Interviewer: The target is a UspA domain-containing protein from Saliceae.

Target sequence: MAGTGKKVMALGMDNSEPSFYALQWTLDHFFVPFGQDPPFKLLIIHAQPPLASVVGFTGPGLVDVIPIMEADSKKRAQNVVEKAREVCNNTGVTNVVVEVVEGDARNVICDAVDRHHASILVVGSHNYGAVKRALLGSVSDHCSHNAHCSVLIVKQPKH

Starting minibinder sequence: MIKFKKYFKEFPEDRSPEAILKLIEEKYKEFKEEGYDISYKEFYVDFYLYLAQYMKDVEFIPKER

This is the structural model for those sequences.
Amino acid sequence: MAGTGKKVMALGMDNSEPSFYALQWTLDHFFVPFGQDPPFKLLIIHAQPPLASVVGFTGPGLVDVIPIMEADSKKRAQNVVEKAREVCNNTGVTNVVVEVVEGDARNVICDAVDRHHASILVVGSHNYGAVKRALLGSVSDHCSHNAHCSVLIVKQPKH
Amino acid sequence: MIKFKKYFKEFPEDRSPEAILKLIEEKYKEFKEEGYDISYKEFYVDFYLYLAQYMKDVEFIPKER
Repeated sequence: MAGTGKKVMALGMDNSEPSFYALQWTLDHFFVPFGQDPPFKLLIIHAQPPLASVVGFTGPGLVDVIPIMEADSKKRAQNVVEKAREVCNNTGVTNVVVEVVEGDARNVICDAVDRHHASILVVGSHNYGAVKRALLGSVSDHCSHNAHCSVLIVKQPKH
Repeated sequence: MIKFKKYFKEFPEDRSPEAILKLIEEKYKEFKEEGYDISYKEFYVDFYLYLAQYMKDVEFIPKER
């Protein structure tokens, strides 16, 4: 499986309208025209905020709130995954990998691009600034071993 | 790297997905007639990314190298 030559297109997304616009756009322009033999394997990446960062804002009584916050966070991530898979299924693109990773979006997306050797990263306009900074402005030591991925920013039309 | 500037003299006024697809198909046919050995999938991706530099609703930021 590794070294088959099939390139990876990664899509960083959240539960936002611009993210789902970018997903649909990606499918329509780089997958649907090719039927069952597209030029890329699609990897969808969703960064889930770490519970520690959310918990750090609460005061006394923290222990009673943590299970509720964990359940809510997992449900939000499941909702993103379910919606993303539904969009893919509706377009007939079913060979899609969806990853949910806990962490800061910049780190999560950069690490996923490196781990999967993605050739192109697609992001929507609502979040492109943060993701762009993570991939284009990051010259950190842990990213210095790999070249940065090319980035395609999909901008939802103004309405 | 293929120099696409030679083959792209005009950008279509209609920048819909359908118009862009039609443009790519036309340019691929021209490209093949000149003897280049490239698959449609490879051409489509490379040319689309070249066109993205000129689209307002899409921005392409190439890898540094």

Designer: All structures and binding outcomes here come from computation, and none is measured.

Interviewer: The first candidate changes the binder's F to R at position 8, Y to F at 48 and E to N at 64. Only Y48, in helix 2, keeps contact with the target, lying against W25, H29 and F30 and hydrogen bonding to H29. In your opinion, does affinity go up or down?

Designer: Up, by prediction, and this becomes the template. F48 keeps all three neighbors without the hydrogen bond, while R8 and N64 stay off the target. An aromatic ring may be all this patch needs, but the three changes share the credit.

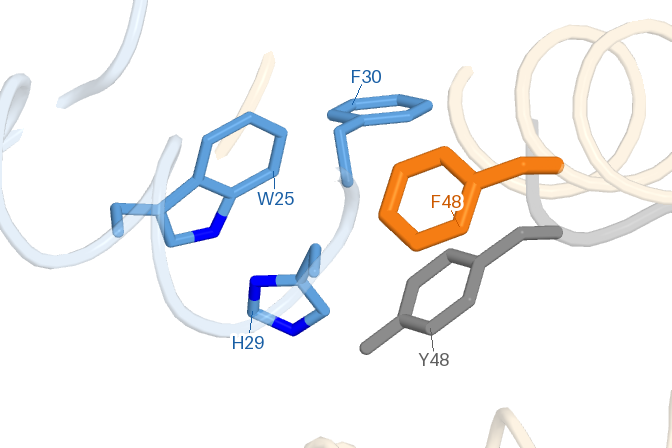
Y to F at position 48 beside target W25, H29 and F30, with the old side chain gray, the new one orange and target residues blue. These views use one predicted model apiece and draw its polar contacts as dashes; a bond that most other predictions lack is treated as absent in the text.

Interviewer: Is it true that E to G at position 10 and E to K at 25, both outside the binder's interface, would leave binding unaffected?

Designer: Yes, predicted binding is essentially unaffected. Neither new residue engages the target, and the template stands.

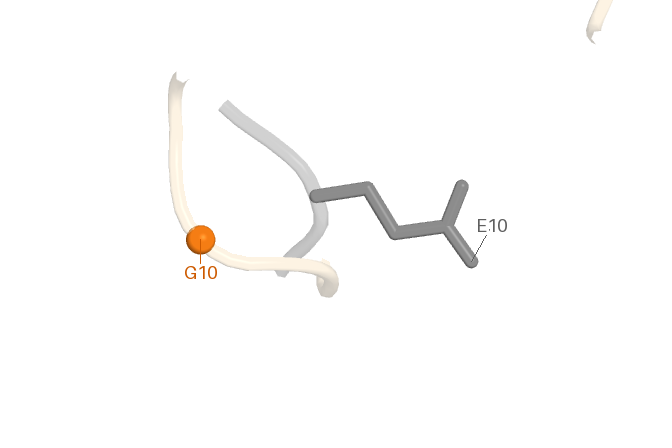
E to G at position 10, with no target residue near enough to draw.

Interviewer: The binder's loop residue D57 hydrogen bonds to target N127 and pairs backbones with K155. Does D to G at position 57 improve complementarity?

Designer: No, modelled binding is about the same, so D57 stays. Glycine loses the N127 bond but keeps the backbone pairing, which suggests the side chain adds little.

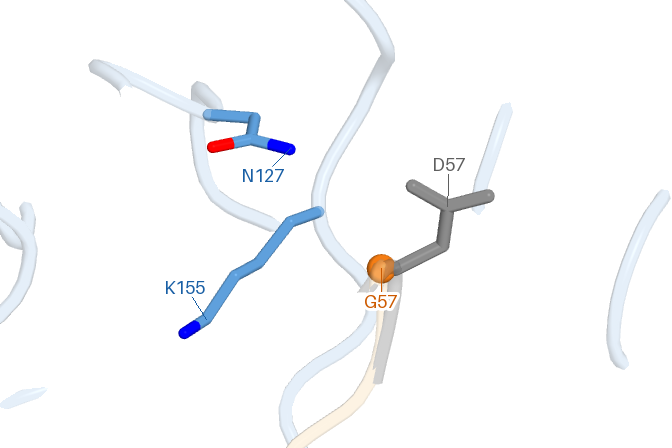
D to G at position 57, with target N127 and K155.

Interviewer: What happens to binding with L to A at position 21 and Q to L at 53? L21, in helix 1, rests against target P33, while Q53, in helix 2, has no regular partner.

Designer: It is predicted to go up, and both changes enter the template. Neither new residue holds a target contact, and binder Y44 loses its packing against target H29. The contacts don't explain the gain, and neither change is tried alone.

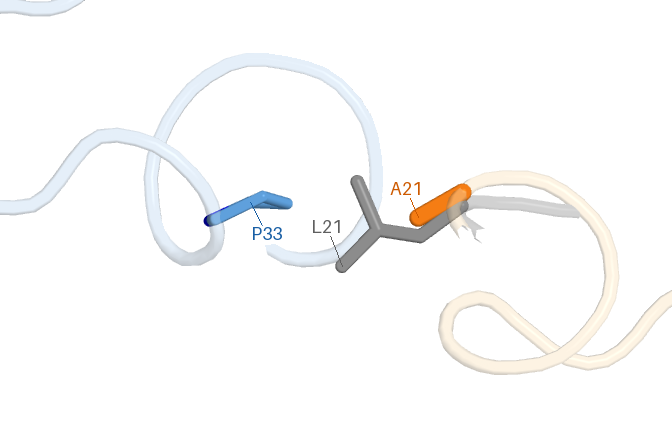
L to A at position 21, with target P33.

Interviewer: V58, in the binder's strand, nestles against target W25 and V154. Which way do you think V to N at position 58 pushes affinity?

Designer: Sharply down in the prediction, so valine stays. N58 retains only W25, and the binder shifts position, losing the packing of its K41 against target D37 and its L49 against target L152. Valine is hydrophobic and favors strands, whereas a polar amide probably pays to shed water here and gets little back.

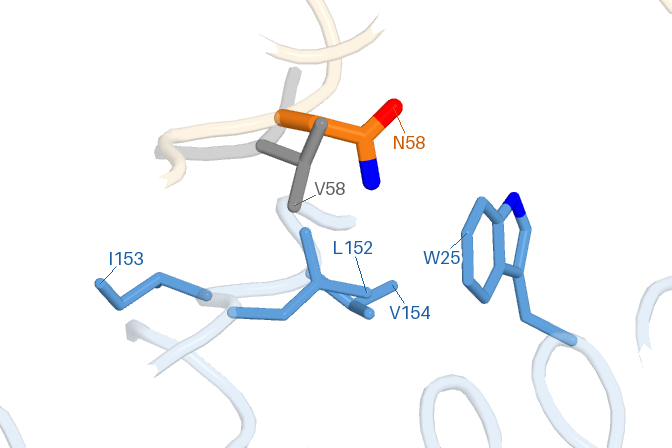
V to N at position 58, with target W25, L152, I153 and V154.

Interviewer: Would R to K at position 8 and N back to E at 64 leave binding unaffected? Both are binder loop positions clear of the target.

Designer: Yes, as far as the prediction shows, and the template is kept. Neither forms a lasting contact. This hints that N64 mattered little in the first candidate.

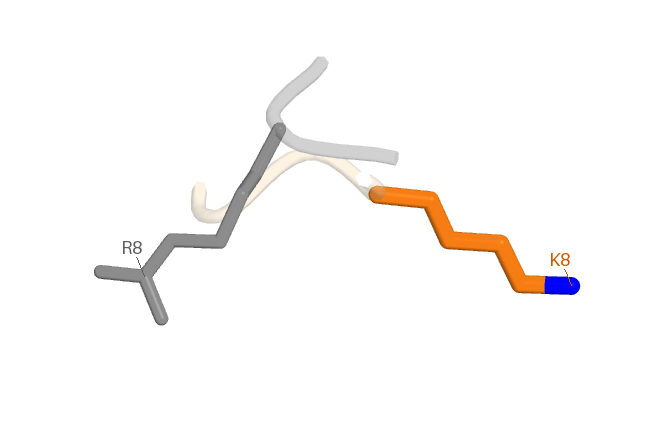
R to K at position 8, with no target residue within drawing range.

Interviewer: Does E to K at position 33, a helix 1 site with no target partner, improve the fit?

Designer: No, computed binding hardly moves, and the change is dropped. The lysine finds no partner either, though binder Y44 regains its packing against target H29.

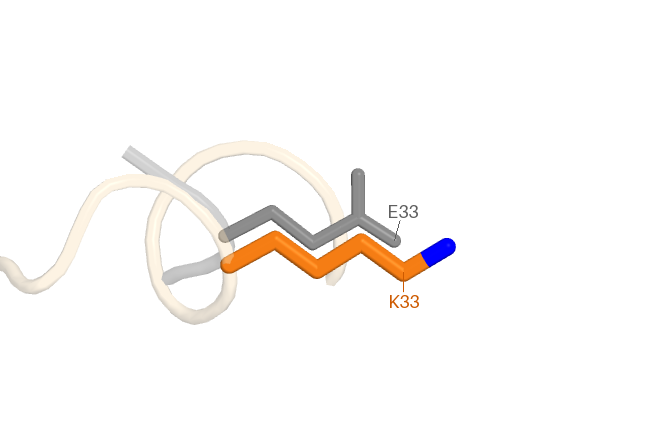
E to K at position 33, with no target residue nearby to show.

Interviewer: The binder's loop residue K63 lies along target H148 and C149, and its backbone hydrogen bonds to S150. What happens with K to S at position 63?

Designer: Predicted binding stays put, as does the template. Serine gives up H148 but keeps C149 and the backbone bond, so the long, charged side chain seems dispensable.

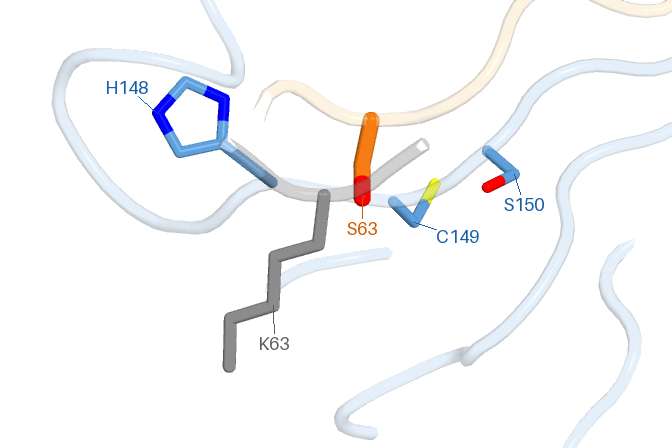
K to S at position 63, with target H148, C149 and S150.

Interviewer: I'd welcome your view on whether E to K at position 26, in helix 1 and off the interface, raises or lowers affinity.

Designer: Neither, the model suggests, so E26 remains. K26 also stays off the target. Binder Y44 again settles against target H29, to no evident benefit.

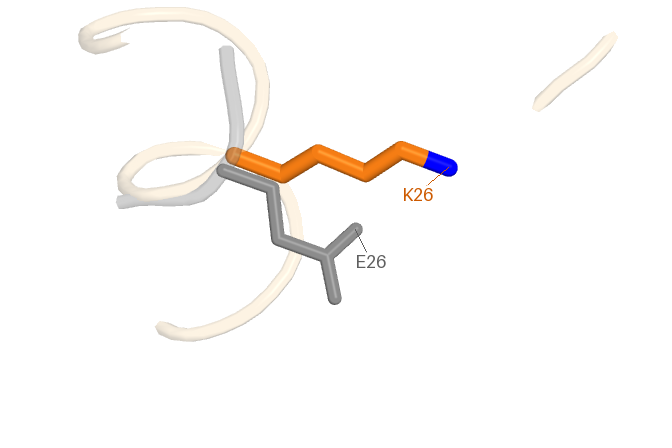
E to K at position 26, with no target residue close enough to appear.

Interviewer: Binder F48 sits against target W25, H29 and F30. Is it true that F to E at position 48 would make no difference?

Designer: No, binding is predicted to drop, and F48 stays. Glutamate hydrogen bonds to H29 and still touches F30, but loses W25. Binder Y40 lets go of target F34, and binder Y44 loses F30 and its bond to the H29 backbone, despite some new packing elsewhere. Tyrosine and phenylalanine both span this aromatic patch, and a hydrogen bond apparently cannot replace the ring.

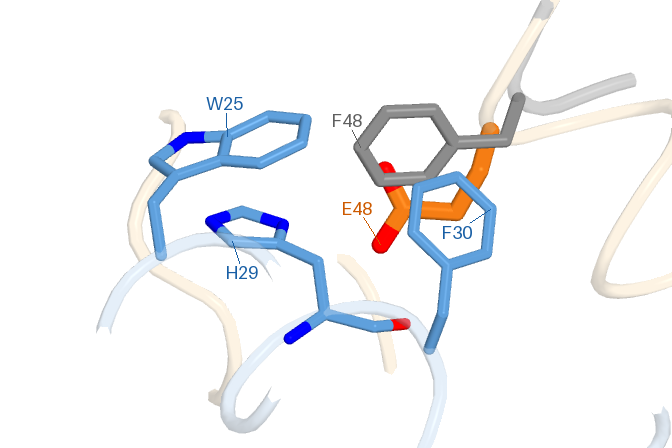
F to E at position 48, with target W25, H29 and F30.

Interviewer: Take R to T at position 15, P to Y at 17 and E to D at 59. Binder R15 grazes target H29, P17 rests on D28 and H29, and E59 lies against I153 and pairs backbones with it. Does complementarity improve?

Designer: No, modelled binding worsens, and none is kept. Yet T15 makes a backbone hydrogen bond to H29, and Y17 adds target V32. D59 keeps the backbone pairing and trades packing against I153 for packing and a salt bridge with K155. The added contacts don't account for the decline, and no single change can be blamed.

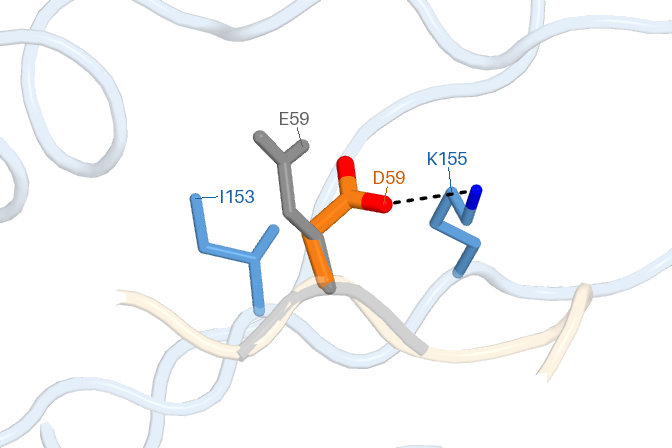
E to D at position 59, with target I153 and K155.

Interviewer: What happens with Y to I at position 40, F to Y at 48 and K to R at 63? Binder Y40 leans on target F34, F48 covers W25, H29 and F30, and K63 meets H148, C149 and S150.

Designer: Predicted binding goes down, so the template holds. Y48 regains its bond to H29, and R63 adds one to the H148 backbone. However, I40 no longer reaches F34, and binder L49 loses target L152. Lost hydrophobic packing may outweigh the new bonds, though the changes aren't separated.

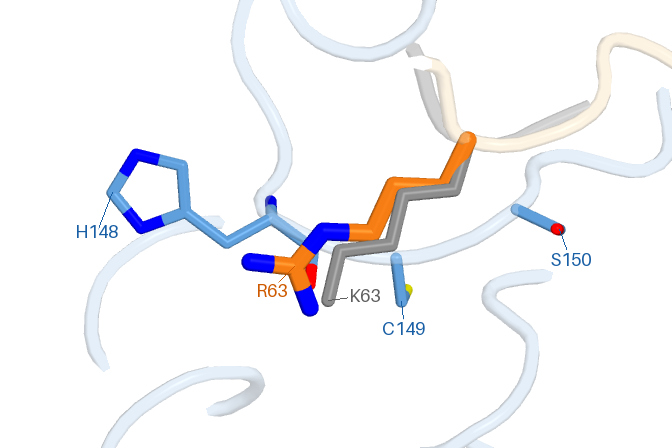
K to R at position 63, with target H148, C149 and S150.

Interviewer: K56, in the loop before the binder's strand, just brushes target N127 and K155. Would you expect K to N at position 56 to push affinity up or down?

Designer: Neither direction, by the computation, and it isn't adopted. N56 only skims K155, so the lysine seems to contribute little.

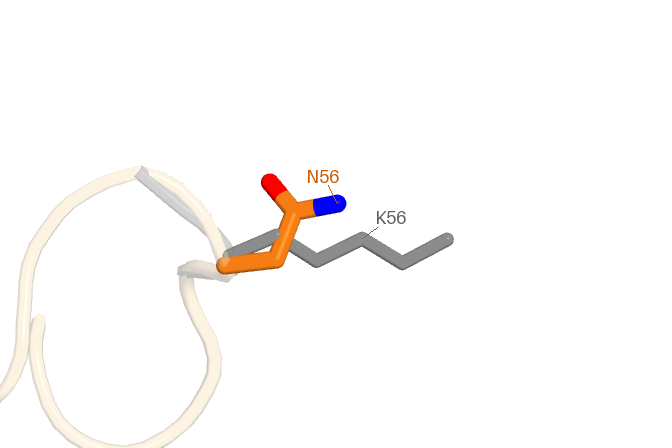
K to N at position 56, with no target residue near enough to draw.

Interviewer: Is binding unaffected if that same lightly touching residue goes from K to P at position 56?

Designer: No, it is predicted to rise, and P56 joins the template. Proline only grazes target N127, K132 and K155, while binder Y44 regains packing against target H29 and binder L49 loses target L152. Since asparagine brought no gain, removing the charge is an unlikely explanation. Proline's ring may instead stiffen the loop and position the strand for pairing.

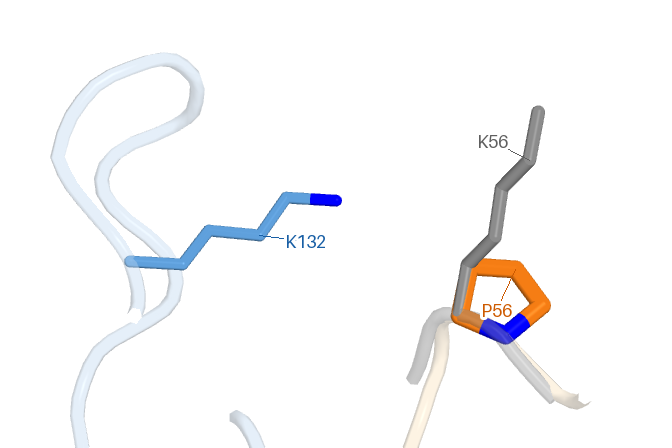
K to P at position 56, with target K132.

Interviewer: Do P to Q at position 17, I to E at 20 and Y to N at 40 improve the fit? Binder P17 contacts target D28 and H29, I20 brushes H29, and Y40 lies against F34.

Designer: No, computed binding is far worse, and all are discarded. Q17 makes only glancing contact, E20 hydrogen bonds to H29, and N40 loses F34. The binder shifts, and although its I24 and F48 find new packing, its K41 loses target F34 and the salt bridge to D37. Making these sites more polar probably undermines a hydrophobic surface, but their individual shares are unknown.

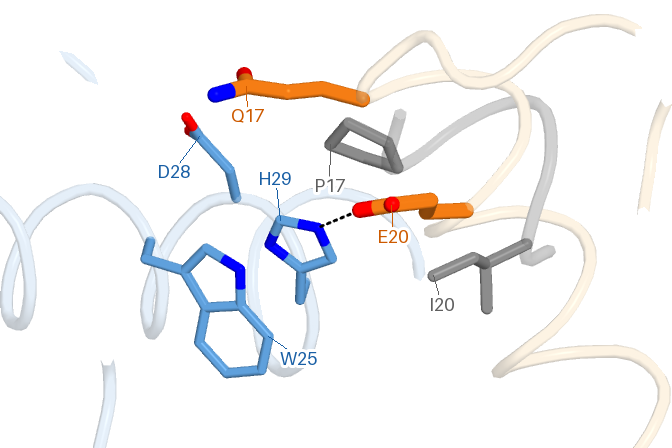
P to Q at position 17 and I to E at 20, with target W25, D28 and H29.

Interviewer: What happens with E to K at position 18, a helix 1 residue that doesn't engage the target?

Designer: Binding is expected to stay level, so the template keeps E18. The lysine also remains outside the interface.

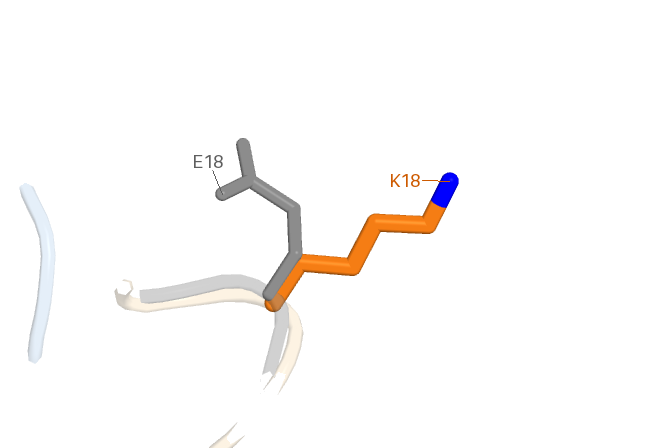
E to K at position 18, with no target residue within drawing range.

Interviewer: I61, in the binder's strand, touches target S144 and I153 and pairs backbones with V151. What's your opinion of I to L at position 61: affinity up or down?

Designer: Neither, going by the prediction, and I61 stays. Leucine keeps S144 and the pairing, and leans on V151 instead of I153. Binder L49 regains target L152, and binder R65 bonds to the backbones of target S144 and C149, without a net gain. Either hydrophobic side chain seems to serve.

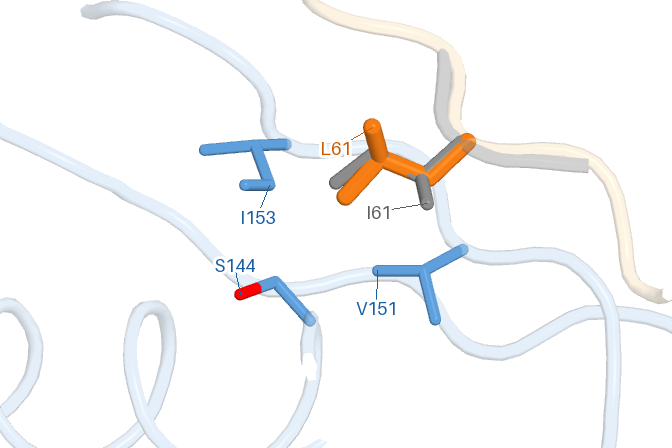
I to L at position 61, with target S144, V151 and I153.

Interviewer: Which design is best overall?

Designer: The template carrying R8, A21, F48, L53, P56 and N64. It is predicted to bind far better than the starting design, with a confidently modelled interface.

Final sequence: MIKFKKYRKEFPEDRSPEAIAKLIEEKYKEFKEEGYDISYKEFYVDFFLYLALYMPDVEFIPKNR

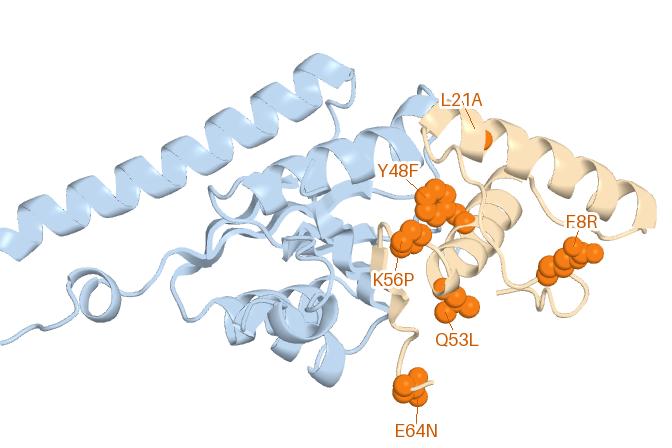
The final complex, with the target pale blue, the binder pale orange and side chains that differ from the start as orange spheres.

Interviewer: So what does this target want from a binder?

Designer: The predictions favor a helix covering its aromatic patch and a strand pairing with its own. On the binder's helix 2, that means a ring at 48, with phenylalanine in the best design, against target W25, H29 and F30. Y44 and Y40 extend that cover to F34, V45 meets P39 and F40, L49 meets I120, and K41 forms a salt bridge with D37. Of these, only 48 is changed alone, although both candidates replacing Y40 fare worse.

Binder residues 57, 59, 61 and 63 form backbone hydrogen bonds along target S150 to K155, with F60 against L152. The predictions favor hydrophobic valine at 58, isoleucine or leucine at 61, and proline at 56, while small side chains are tolerated at 57 and 63.

They argue against a charge replacing the ring at 48, a polar residue at 58, and trading hydrophobic packing for extra hydrogen bonds. Charge reversals on the noncontacting parts of helix 1 bring no predicted benefit.